# Designing a minibinder for a DUF5655 domain-containing protein

Our target is a bacterial DUF5655 domain-containing protein.

Target sequence: MKEEKWQEELEHYFQGLRLIEKSQTEAREHFDQFCEFIVEPAVEALEDEFKSHGIKIKYSRQKYSHFHLQINFPGSKVDNFHYLISLPKNSLDLRLILKTSGRKDKKSAVSGEKEGLFLPGIKPEAILKLGKEDIILDIITKLKEFNYTARTSPD

Starting minibinder: RDLKVYRLSPSDFSVEDDDDDFYFLVFYDEEDDSALFIMFDDDNDIIYSFTAEFDDDEAELKDSDGDEVPEEYAEIAEEYTEAFREEVLR

Here is the predicted structure of the unmutated complex.
């Protein structure tokens, strides 16, 4: 009862800043965990299956921000397919973005570009509960979309 | 849905190199004003990758671990980041 209103507002302001910083830090750490313990195992399992078909898979990470997957097809008219999971800058949770793209050859423009929510039916707090099979299925789904577009595009 | 993906090679932007032994794909995020640069060789194998955060006339570059780009790649990363900003963004 002896606190002034402006002191309460300042305290609430500082509490808010601490909560934002904590949430951003946790989101980055959880994204790193997601990539290491869920996405990488999924990609490695998919790579084992694709190897028997001559399909090459490569991936790379930017810690806390991106997981990039590249798929290359033998004898294809397209160069490669890219599947990029991103954590937006300053994000407070695992509301992730998926970007996909490909090319018809080394010199063509990028084709099949799409951007949207990564697994839009999954809440951010459930991302770390996904199984590798959920990731594999999404990769295959996006790959099938790309292949259809690449084979039917006038370019 | 505003996906911005670009391709950069030595011959496309006059960034000096004797041949095109590599190229970059750049995934640009307009909302964050940042980009992911991935360097590929002739066989489409990944050589290196880094991020750039753009601010006015400068860019902050970070390697895959979020640290400074190592000296080995610093010059090429700075050259291609600047080429991207001047030729594609401006």
């Amino acid at each position: 009862m002896k606190e002034e209103k402006w002191q309460e507002e300042l305290e609430h302001y500082f509490q808010g800043l601490r909560l934002i910083e904590k949430s951003q830090t946790e989101a980055r750490e959880h994204f790193d965990q997601f990539c290491e313990f869920i996405v990488e195992p999924a990609v490695e399992a998919l790579e084992d299956e694709f190897k028997s078909h001559g399909i090459k898979i490569k991936y790379s990470r930017q810690k806390y921000s991106h997981f990039h997957l590249q798929i290359n097809f033998p004898g294809s008219k397209v160069d490669n397919f890219h599947y990029l999971i991103s954590l937006p800058k300053n994000s407070l949770d695992l509301r992730l973005i998926l970007k996909t793209s490909g090319r018809k050859d080394k010199k063509s423009a990028v084709s099949g570009e799409k951007e949207g929510l990564f697994l839009p039916g999954i809440k951010p707090e459930a991302i770390l509960k996904l199984g590798k099979e959920d990731i594999i299925l999404d990769i295959i789904t996006k790959l099938k979309e790309f292949n259809y577009t690449a084979r039917t595009s006038p370019d | 849905r505003d996906l911005k993906v670009y391709r950069l090679s030595p011959s496309d932007f006059s960034v000096e190199d004797d041949d095109d032994d590599f190229y970059f794909l750049v995934f640009y995020d307009e909302e964050d004003d940042s980009a992911l640069f991935i360097m590929f060789d002739d066989d489409n194998d990944i050589i290196y990758s880094f991020t750039a955060e753009f601010d006015d006339d400068e860019a902050e570059l970070k390697d895959s671990d979020g640290d400074e780009v190592p000296e080995e790649y610093a010059e090429i990363a700075e050259e291609y980041t600047e080429a991207f900003r001047e030729e594609v963004l401006r």

Every structure and every effect on binding here comes from computation, not from experiment.

## The binder's sheet and the loop beside target K63

Introducing L36I into the binder sharply lowers its predicted affinity. The leucine, in strand 4, rests against target Q62, H66 and L84, while with isoleucine the binder cannot be reliably placed on the target. The two side chains are the same size, so shape is the likely issue: isoleucine branches right next to the backbone. We keep the starting design.

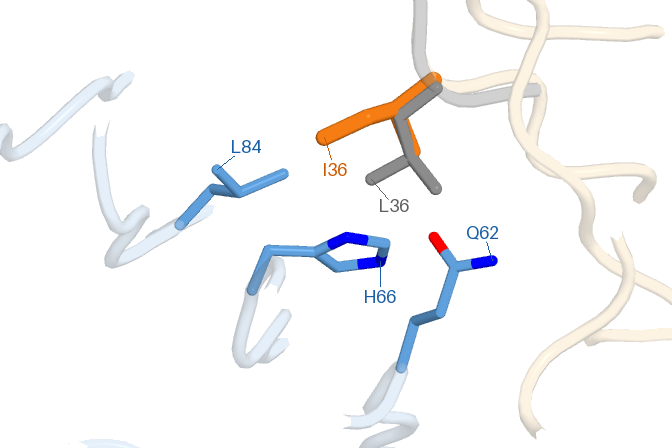
L36I beside target Q62, H66 and L84, with the old side chain in gray, the new one in orange and target residues in blue. In every panel, a dashed line is a polar contact in that particular model; the text follows the consensus of the predictions, so the two can differ.

D65E leaves us with a stronger predicted binder. This loop aspartate only grazes target K63, whereas glutamate forms a salt bridge with it. The charge is unchanged, so the extra methylene probably supplies the reach. This becomes the best design so far.

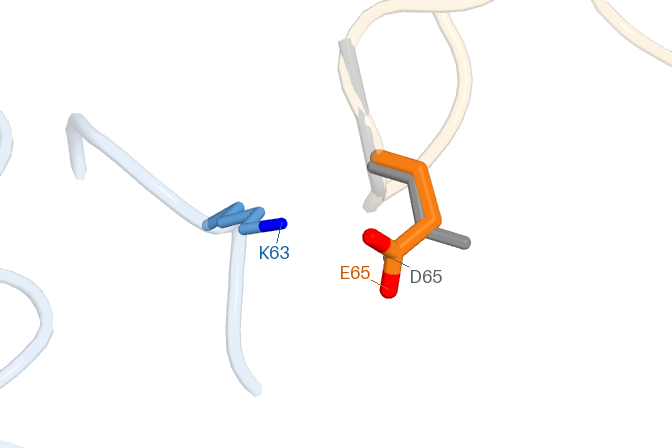
D65E beside target K63.

With F27P, predicted binding comes out far weaker than for the best design so far. The phenylalanine, in strand 3, lies against target H68, H82 and L84, and the proline design has no dependable bound model. Proline removes both the aromatic ring and a backbone NH, so it may damage the strand as well as the contact. F27 stays.

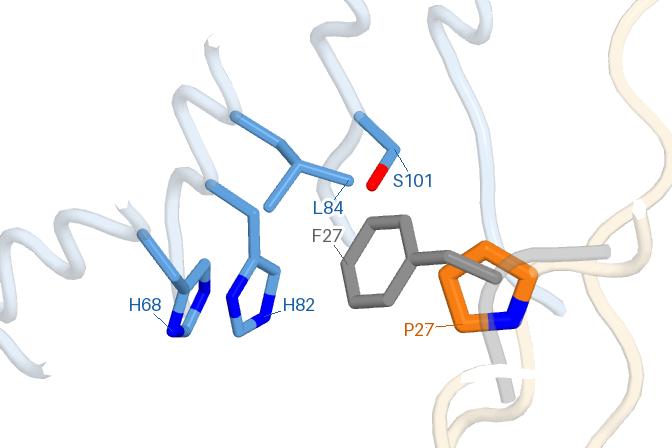
F27P with target H68, H82, L84 and S101.

The consequence of D63N is essentially preserved binding in the model. Aspartate and asparagine at this loop position both just brush target Q62, which suggests that the charge matters little here. We keep the aspartate.

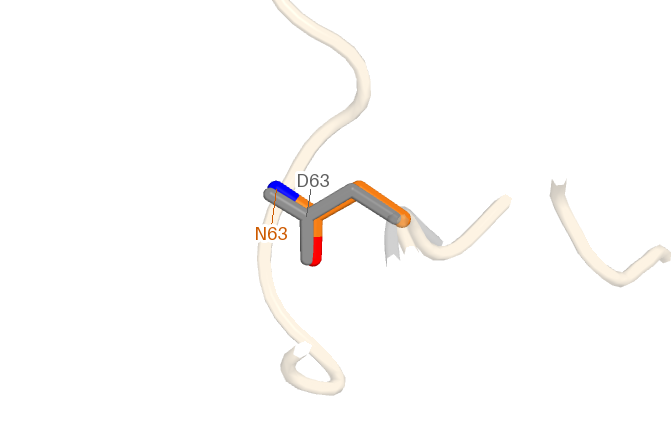
D63N, with no target residue near enough to be drawn.

## The loop after strand 1 and the central strands

P10D makes predicted binding much stronger. The loop proline has no lasting contact, and the aspartate only skims target E113, so its own contacts hardly explain the gain. But look at its neighbours as the binder shifts on the target. Binder L8 now leans on target R103 and forms a backbone-to-backbone hydrogen bond with target V110, which binder S9 also touches. In exchange, binder V5 leaves target V110, and binder R7 loses both a hydrogen bond to the backbone of target K106 and a like-charge approach to target R103. Removing proline plausibly frees the loop to settle differently. We carry P10D forward.

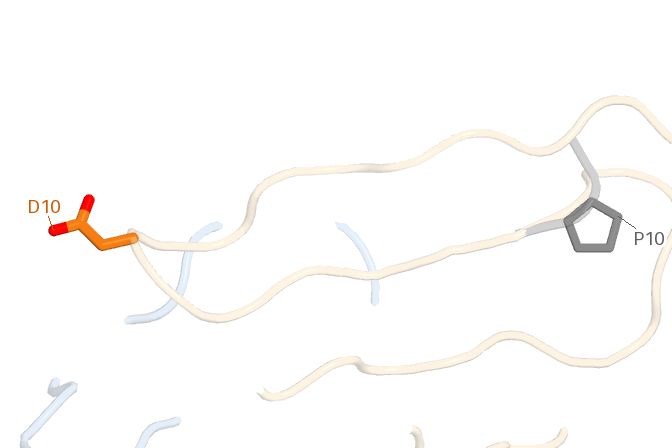
P10D, with the old binder laid onto the new pose and no target residue near enough to be drawn.

Taken together, L25I, F27L and S64L are a large predicted setback. Beforehand, binder L25 in strand 3 touches target R103, binder F27 covers target H68, H82 and L84, and the binder's loop residue S64 meets target Q62 and bonds to the backbone of target K63. Afterwards, no convincing complex emerges. Losing the ring is a reasonable suspect, but we cannot separate the replacements, and we keep none.

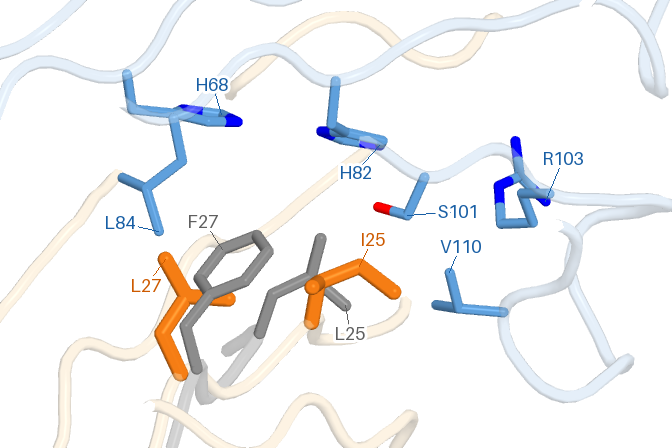
F27L and L25I with target H68, H82, L84, S101, R103 and V110.

Introducing Y6F, L8I, S9V and L25M lowers the binder's predicted affinity. In strand 1, phenylalanine loses the tyrosine's contact with target K107. Isoleucine at 8 still meets target R103, but gives up target K107 and the backbone bond to target V110. Valine at 9, lacking a hydroxyl, merely touches target E113 where serine hydrogen-bonds to it, and methionine at 25 trades target R103 for H82. The loop's lost hydrogen bonds may be the cost, and we set this design aside.

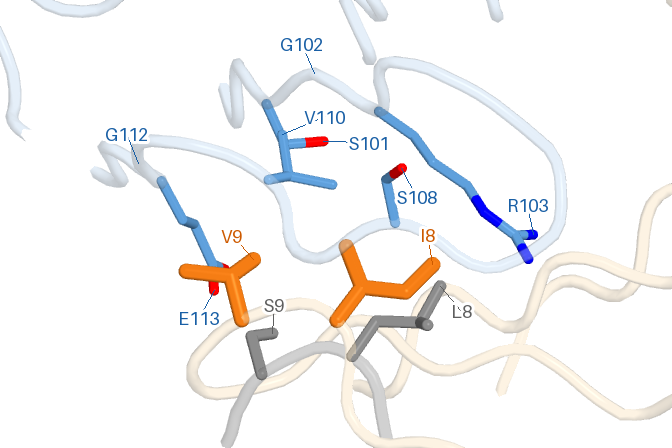
L8I and S9V among target residues including R103, S108, V110 and E113.

L36I, now tried with D65E and P10D in place, leaves us a far weaker predicted binder. Leucine's packing against target Q62, H66 and L84 again gives way to a complex too uncertain to read. The gains elsewhere apparently cannot make up for this change of shape, so leucine stays.

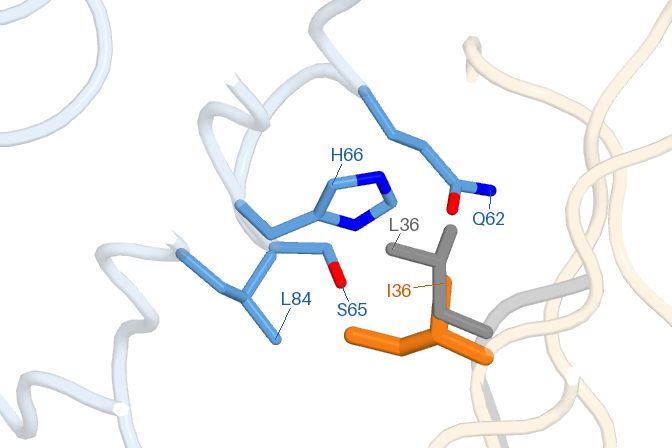
L36I with target Q62, S65, H66 and L84.

With L8R, S14E, L36V and T51F, modelled binding comes out far weaker than for the best design so far. Arginine at 8 finds a salt bridge with target D79, but sits near the positive target R103 and loses the backbone bond to target V110. Glutamate at 14, in strand 2, hardly reaches the target. The shorter valine at 36 retains only target H66, while phenylalanine at 51, in strand 5, adds target H66 to its contact with target Q62. Binder S49 also loses its hydrogen bond to that glutamine. The new contacts seem not to repay the losses, and we keep none of these replacements.

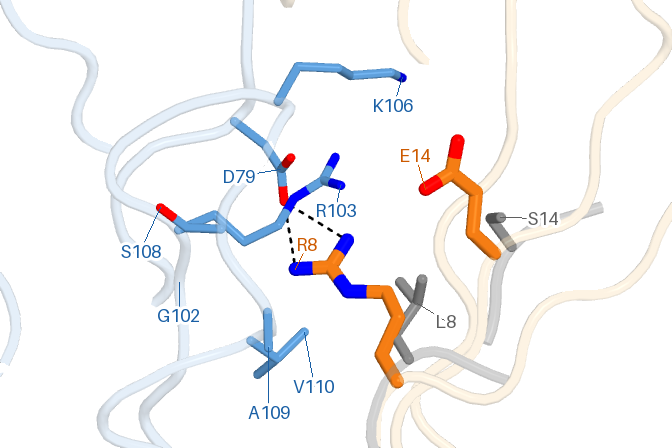
L8R and S14E among target residues including D79, R103, K106 and V110.

The predicted consequence of L8F, Y28F, S49H and E53I is greatly weakened binding. Beforehand, binder L8 holds the loop against target R103, K107 and V110, and binder S49, in strand 5, hydrogen-bonds to target Q62. Binder Y28 and E53 only graze target K99 and K89, respectively. Bulkier rings at 8 and 49 may fit poorly, but there is no trustworthy bound structure to tell us. We drop the set.

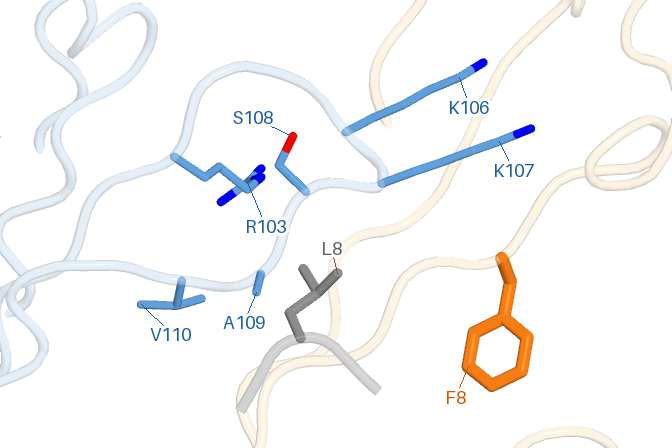
L8F, laid onto the earlier design's pose, near target residues including R103, K107 and V110.

S9G, D12E and N44D together make predicted binding stronger. At position 12, in strand 2, aspartate pairs with target K99 but lies near the negative target E113. The longer glutamate instead forms a salt bridge with target R103, hydrogen-bonds to target S101 and touches target V110. Glycine at 9 gives up serine's hydrogen bond to target E113, yet the backbones of binder D10 and S11 now bond to that residue, despite D10's like charge. Loop position 44 makes only glancing contacts either way. Longer reach and a more pliable loop may both help, and the whole set goes forward.

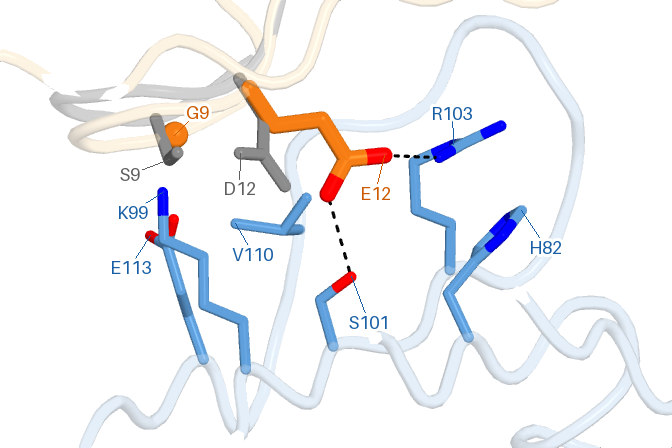
D12E and S9G with target H82, K99, S101, R103, V110 and E113.

## The target's histidine patch and its surroundings

F27W, L36N and F50Y add up to a large predicted setback. Tryptophan keeps target H82 and L84 but exchanges target H68 for K99. Asparagine at 36 hydrogen-bonds to target H66 while losing leucine's contacts with target Q62 and L84. Position 50, in strand 5, scarcely meets target Q62 with either ring. A polar bond seems a poor substitute for nonpolar packing here, though no replacement is isolated. We keep none.

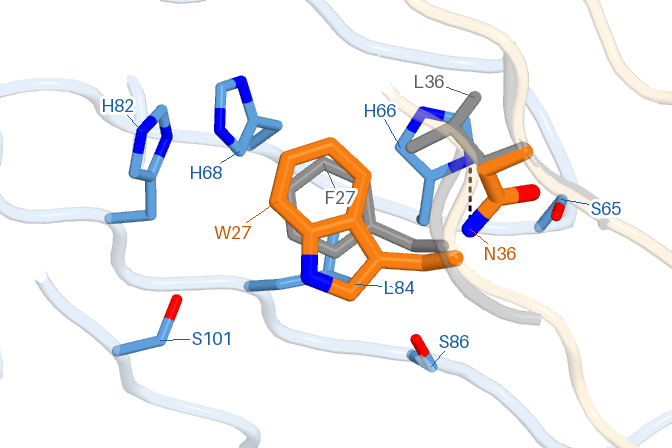
F27W and L36N among target residues including H66, H68, H82 and L84.

Introducing L8T, D10E and L36F keeps predicted affinity about where it is. Threonine preserves the backbone bond to target V110 and adds a hydrogen bond to target R103, and glutamate at 10 retains the backbone bond to target E113. Phenylalanine at 36 covers all of leucine's partners plus target H68, so there appears to be room for a larger nonpolar group. Losses elsewhere, including the salt bridge from binder E16 to target K107, may offset the gains. The best design so far is unchanged.

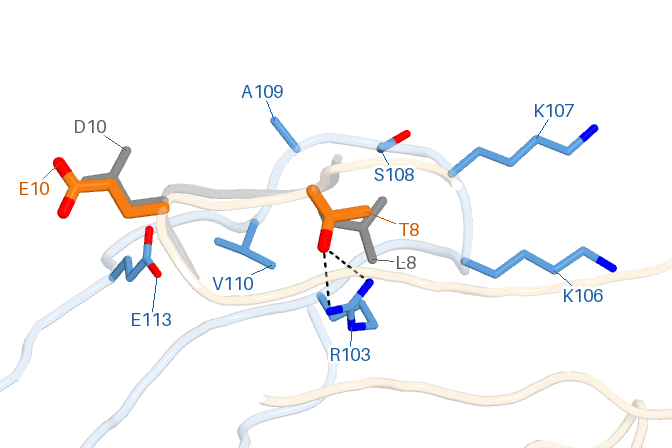
L8T and D10E among target residues including R103, K107, S108, V110 and E113.

D29E, D32A, S49A and S64N leave us a weaker predicted binder. Glutamate at 29, in strand 3, gains a hydrogen bond to target H66, and asparagine at 64 adds contact with target Q62. The alanines, however, remove the bond from the binder's loop residue D32 to the backbone of target K89, and the bond from binder S49 to target Q62. Those small polar side chains may be worth more than the additions, and we leave this design behind.

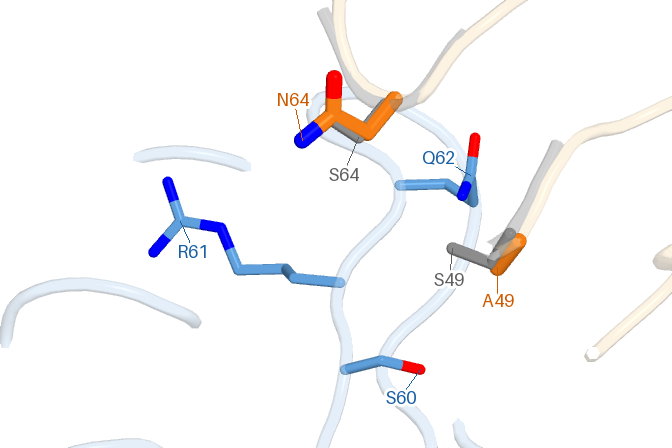
S64N and S49A with target S60, R61 and Q62.

With E16S, F27S and I38K, computed binding comes out far weaker than for the best design so far. We remove the strand 2 glutamate that pairs with target K107 and the ring that covers target H68, H82 and L84. We also put a charge where isoleucine, in strand 4, rests on target H68. The model finds no reliable placement, plausibly because so much nonpolar surface is gone. None of this goes forward.

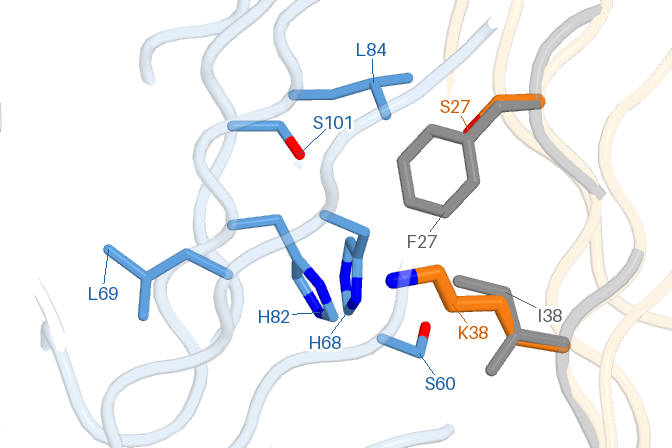
F27S and I38K, laid onto the earlier design's pose, near target residues including H68, H82 and L84.

The consequence of F27W, D45N, K62R and D63T is weakened binding in the prediction. This time tryptophan keeps all of phenylalanine's partners, and binder positions 62 and 63 still only brush target Q62. In the loop at 45, neutral asparagine touches target K58 but loses aspartate's salt bridges with target K56 and K58. That lost charge is a plausible cause, although contacts also slip elsewhere and tryptophan may contribute. We discard the set.

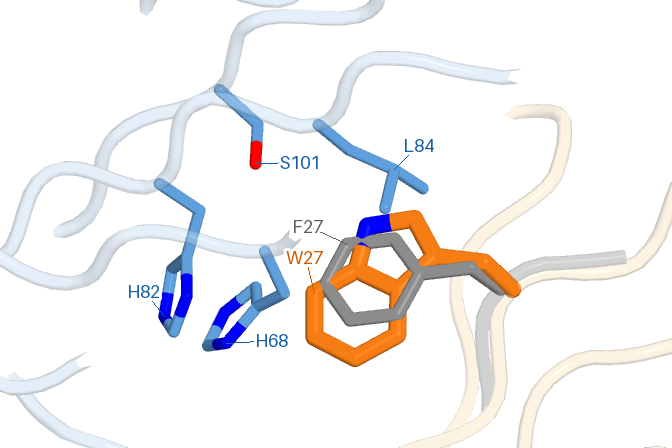
F27W with target H68, H82, L84 and S101.

## The binder's helix and the rim of the interface

E75D makes predicted binding essentially no different. This position is in the binder's helix, and neither acid makes a lasting contact with the target, which probably explains the indifference. We keep the glutamate.

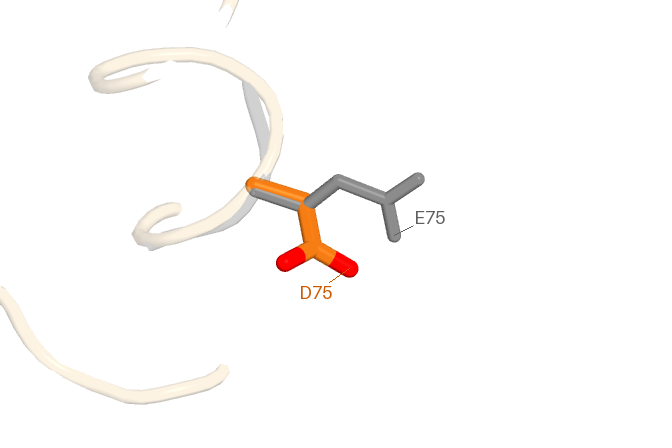
E75D, with no target residue near enough to be drawn.

F40Y, E53D, P70S and A74L amount to a predicted improvement. In strand 4, tyrosine keeps phenylalanine's packing against target Q70 and adds a hydrogen bond, a natural pairing of hydroxyl and amide. Aspartate at 53, in strand 5, preserves the salt bridge with target K89. Loop position 70 and helix position 74 have no lasting contact before or after. Elsewhere, binder D44 gains a salt bridge with target K106, and binder D55 gains one with target K89. The new polar contacts may explain the gain, but the credit belongs to the set, which we keep.

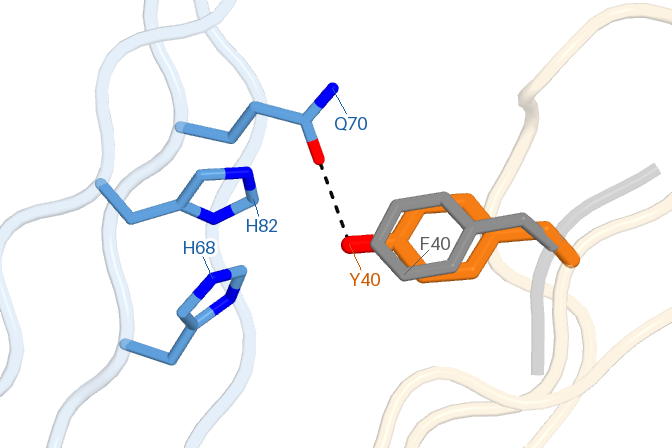
F40Y with target H68, Q70 and H82.

## The whole interface

That design is the best overall, with far stronger predicted binding than the start. It carries S9G, P10D, D12E, F40Y, N44D, E53D, D65E, P70S and A74L.

Final minibinder: RDLKVYRLGDSEFSVEDDDDDFYFLVFYDEEDDSALFIMYDDDDDIIYSFTADFDDDEAELKDSEGDEVSEEYLEIAEEYTEAFREEVLR

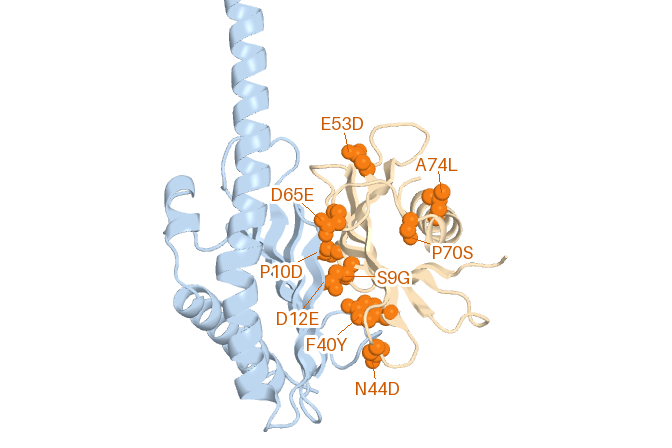
The final complex, with the target in pale blue, the binder in pale orange and side chains that differ from the start as orange spheres.

So what does this target want? At the centre, the predictions favor nonpolar side chains against target H66, H68, H82 and L84, supplied by binder F27, L36 and I38. Every design that replaces F27 fares worse, although only proline is tried alone. Position 36 suits leucine and, alongside other replacements, tolerates phenylalanine.

Around that centre, the predictions favor acids that can reach the target's positive residues: binder E12 to target R103, E16 to target K107, D44 to target K106, D45 to target K58, D53 and D55 to target K89, and E65 to target K63. They also favor hydroxyls at binder 40 and 49, facing target Q70 and Q62, and a binder loop at 8 to 11, with aspartate in place of proline, whose backbone bonds to target V110 and E113.

What they disfavor most clearly is isoleucine at binder 36 and proline at binder 27. From the combined replacements, and so less certainly, they also argue against small or polar side chains in the nonpolar centre, against disturbing the backbone bond to target V110, and against stripping polar contacts from the rim.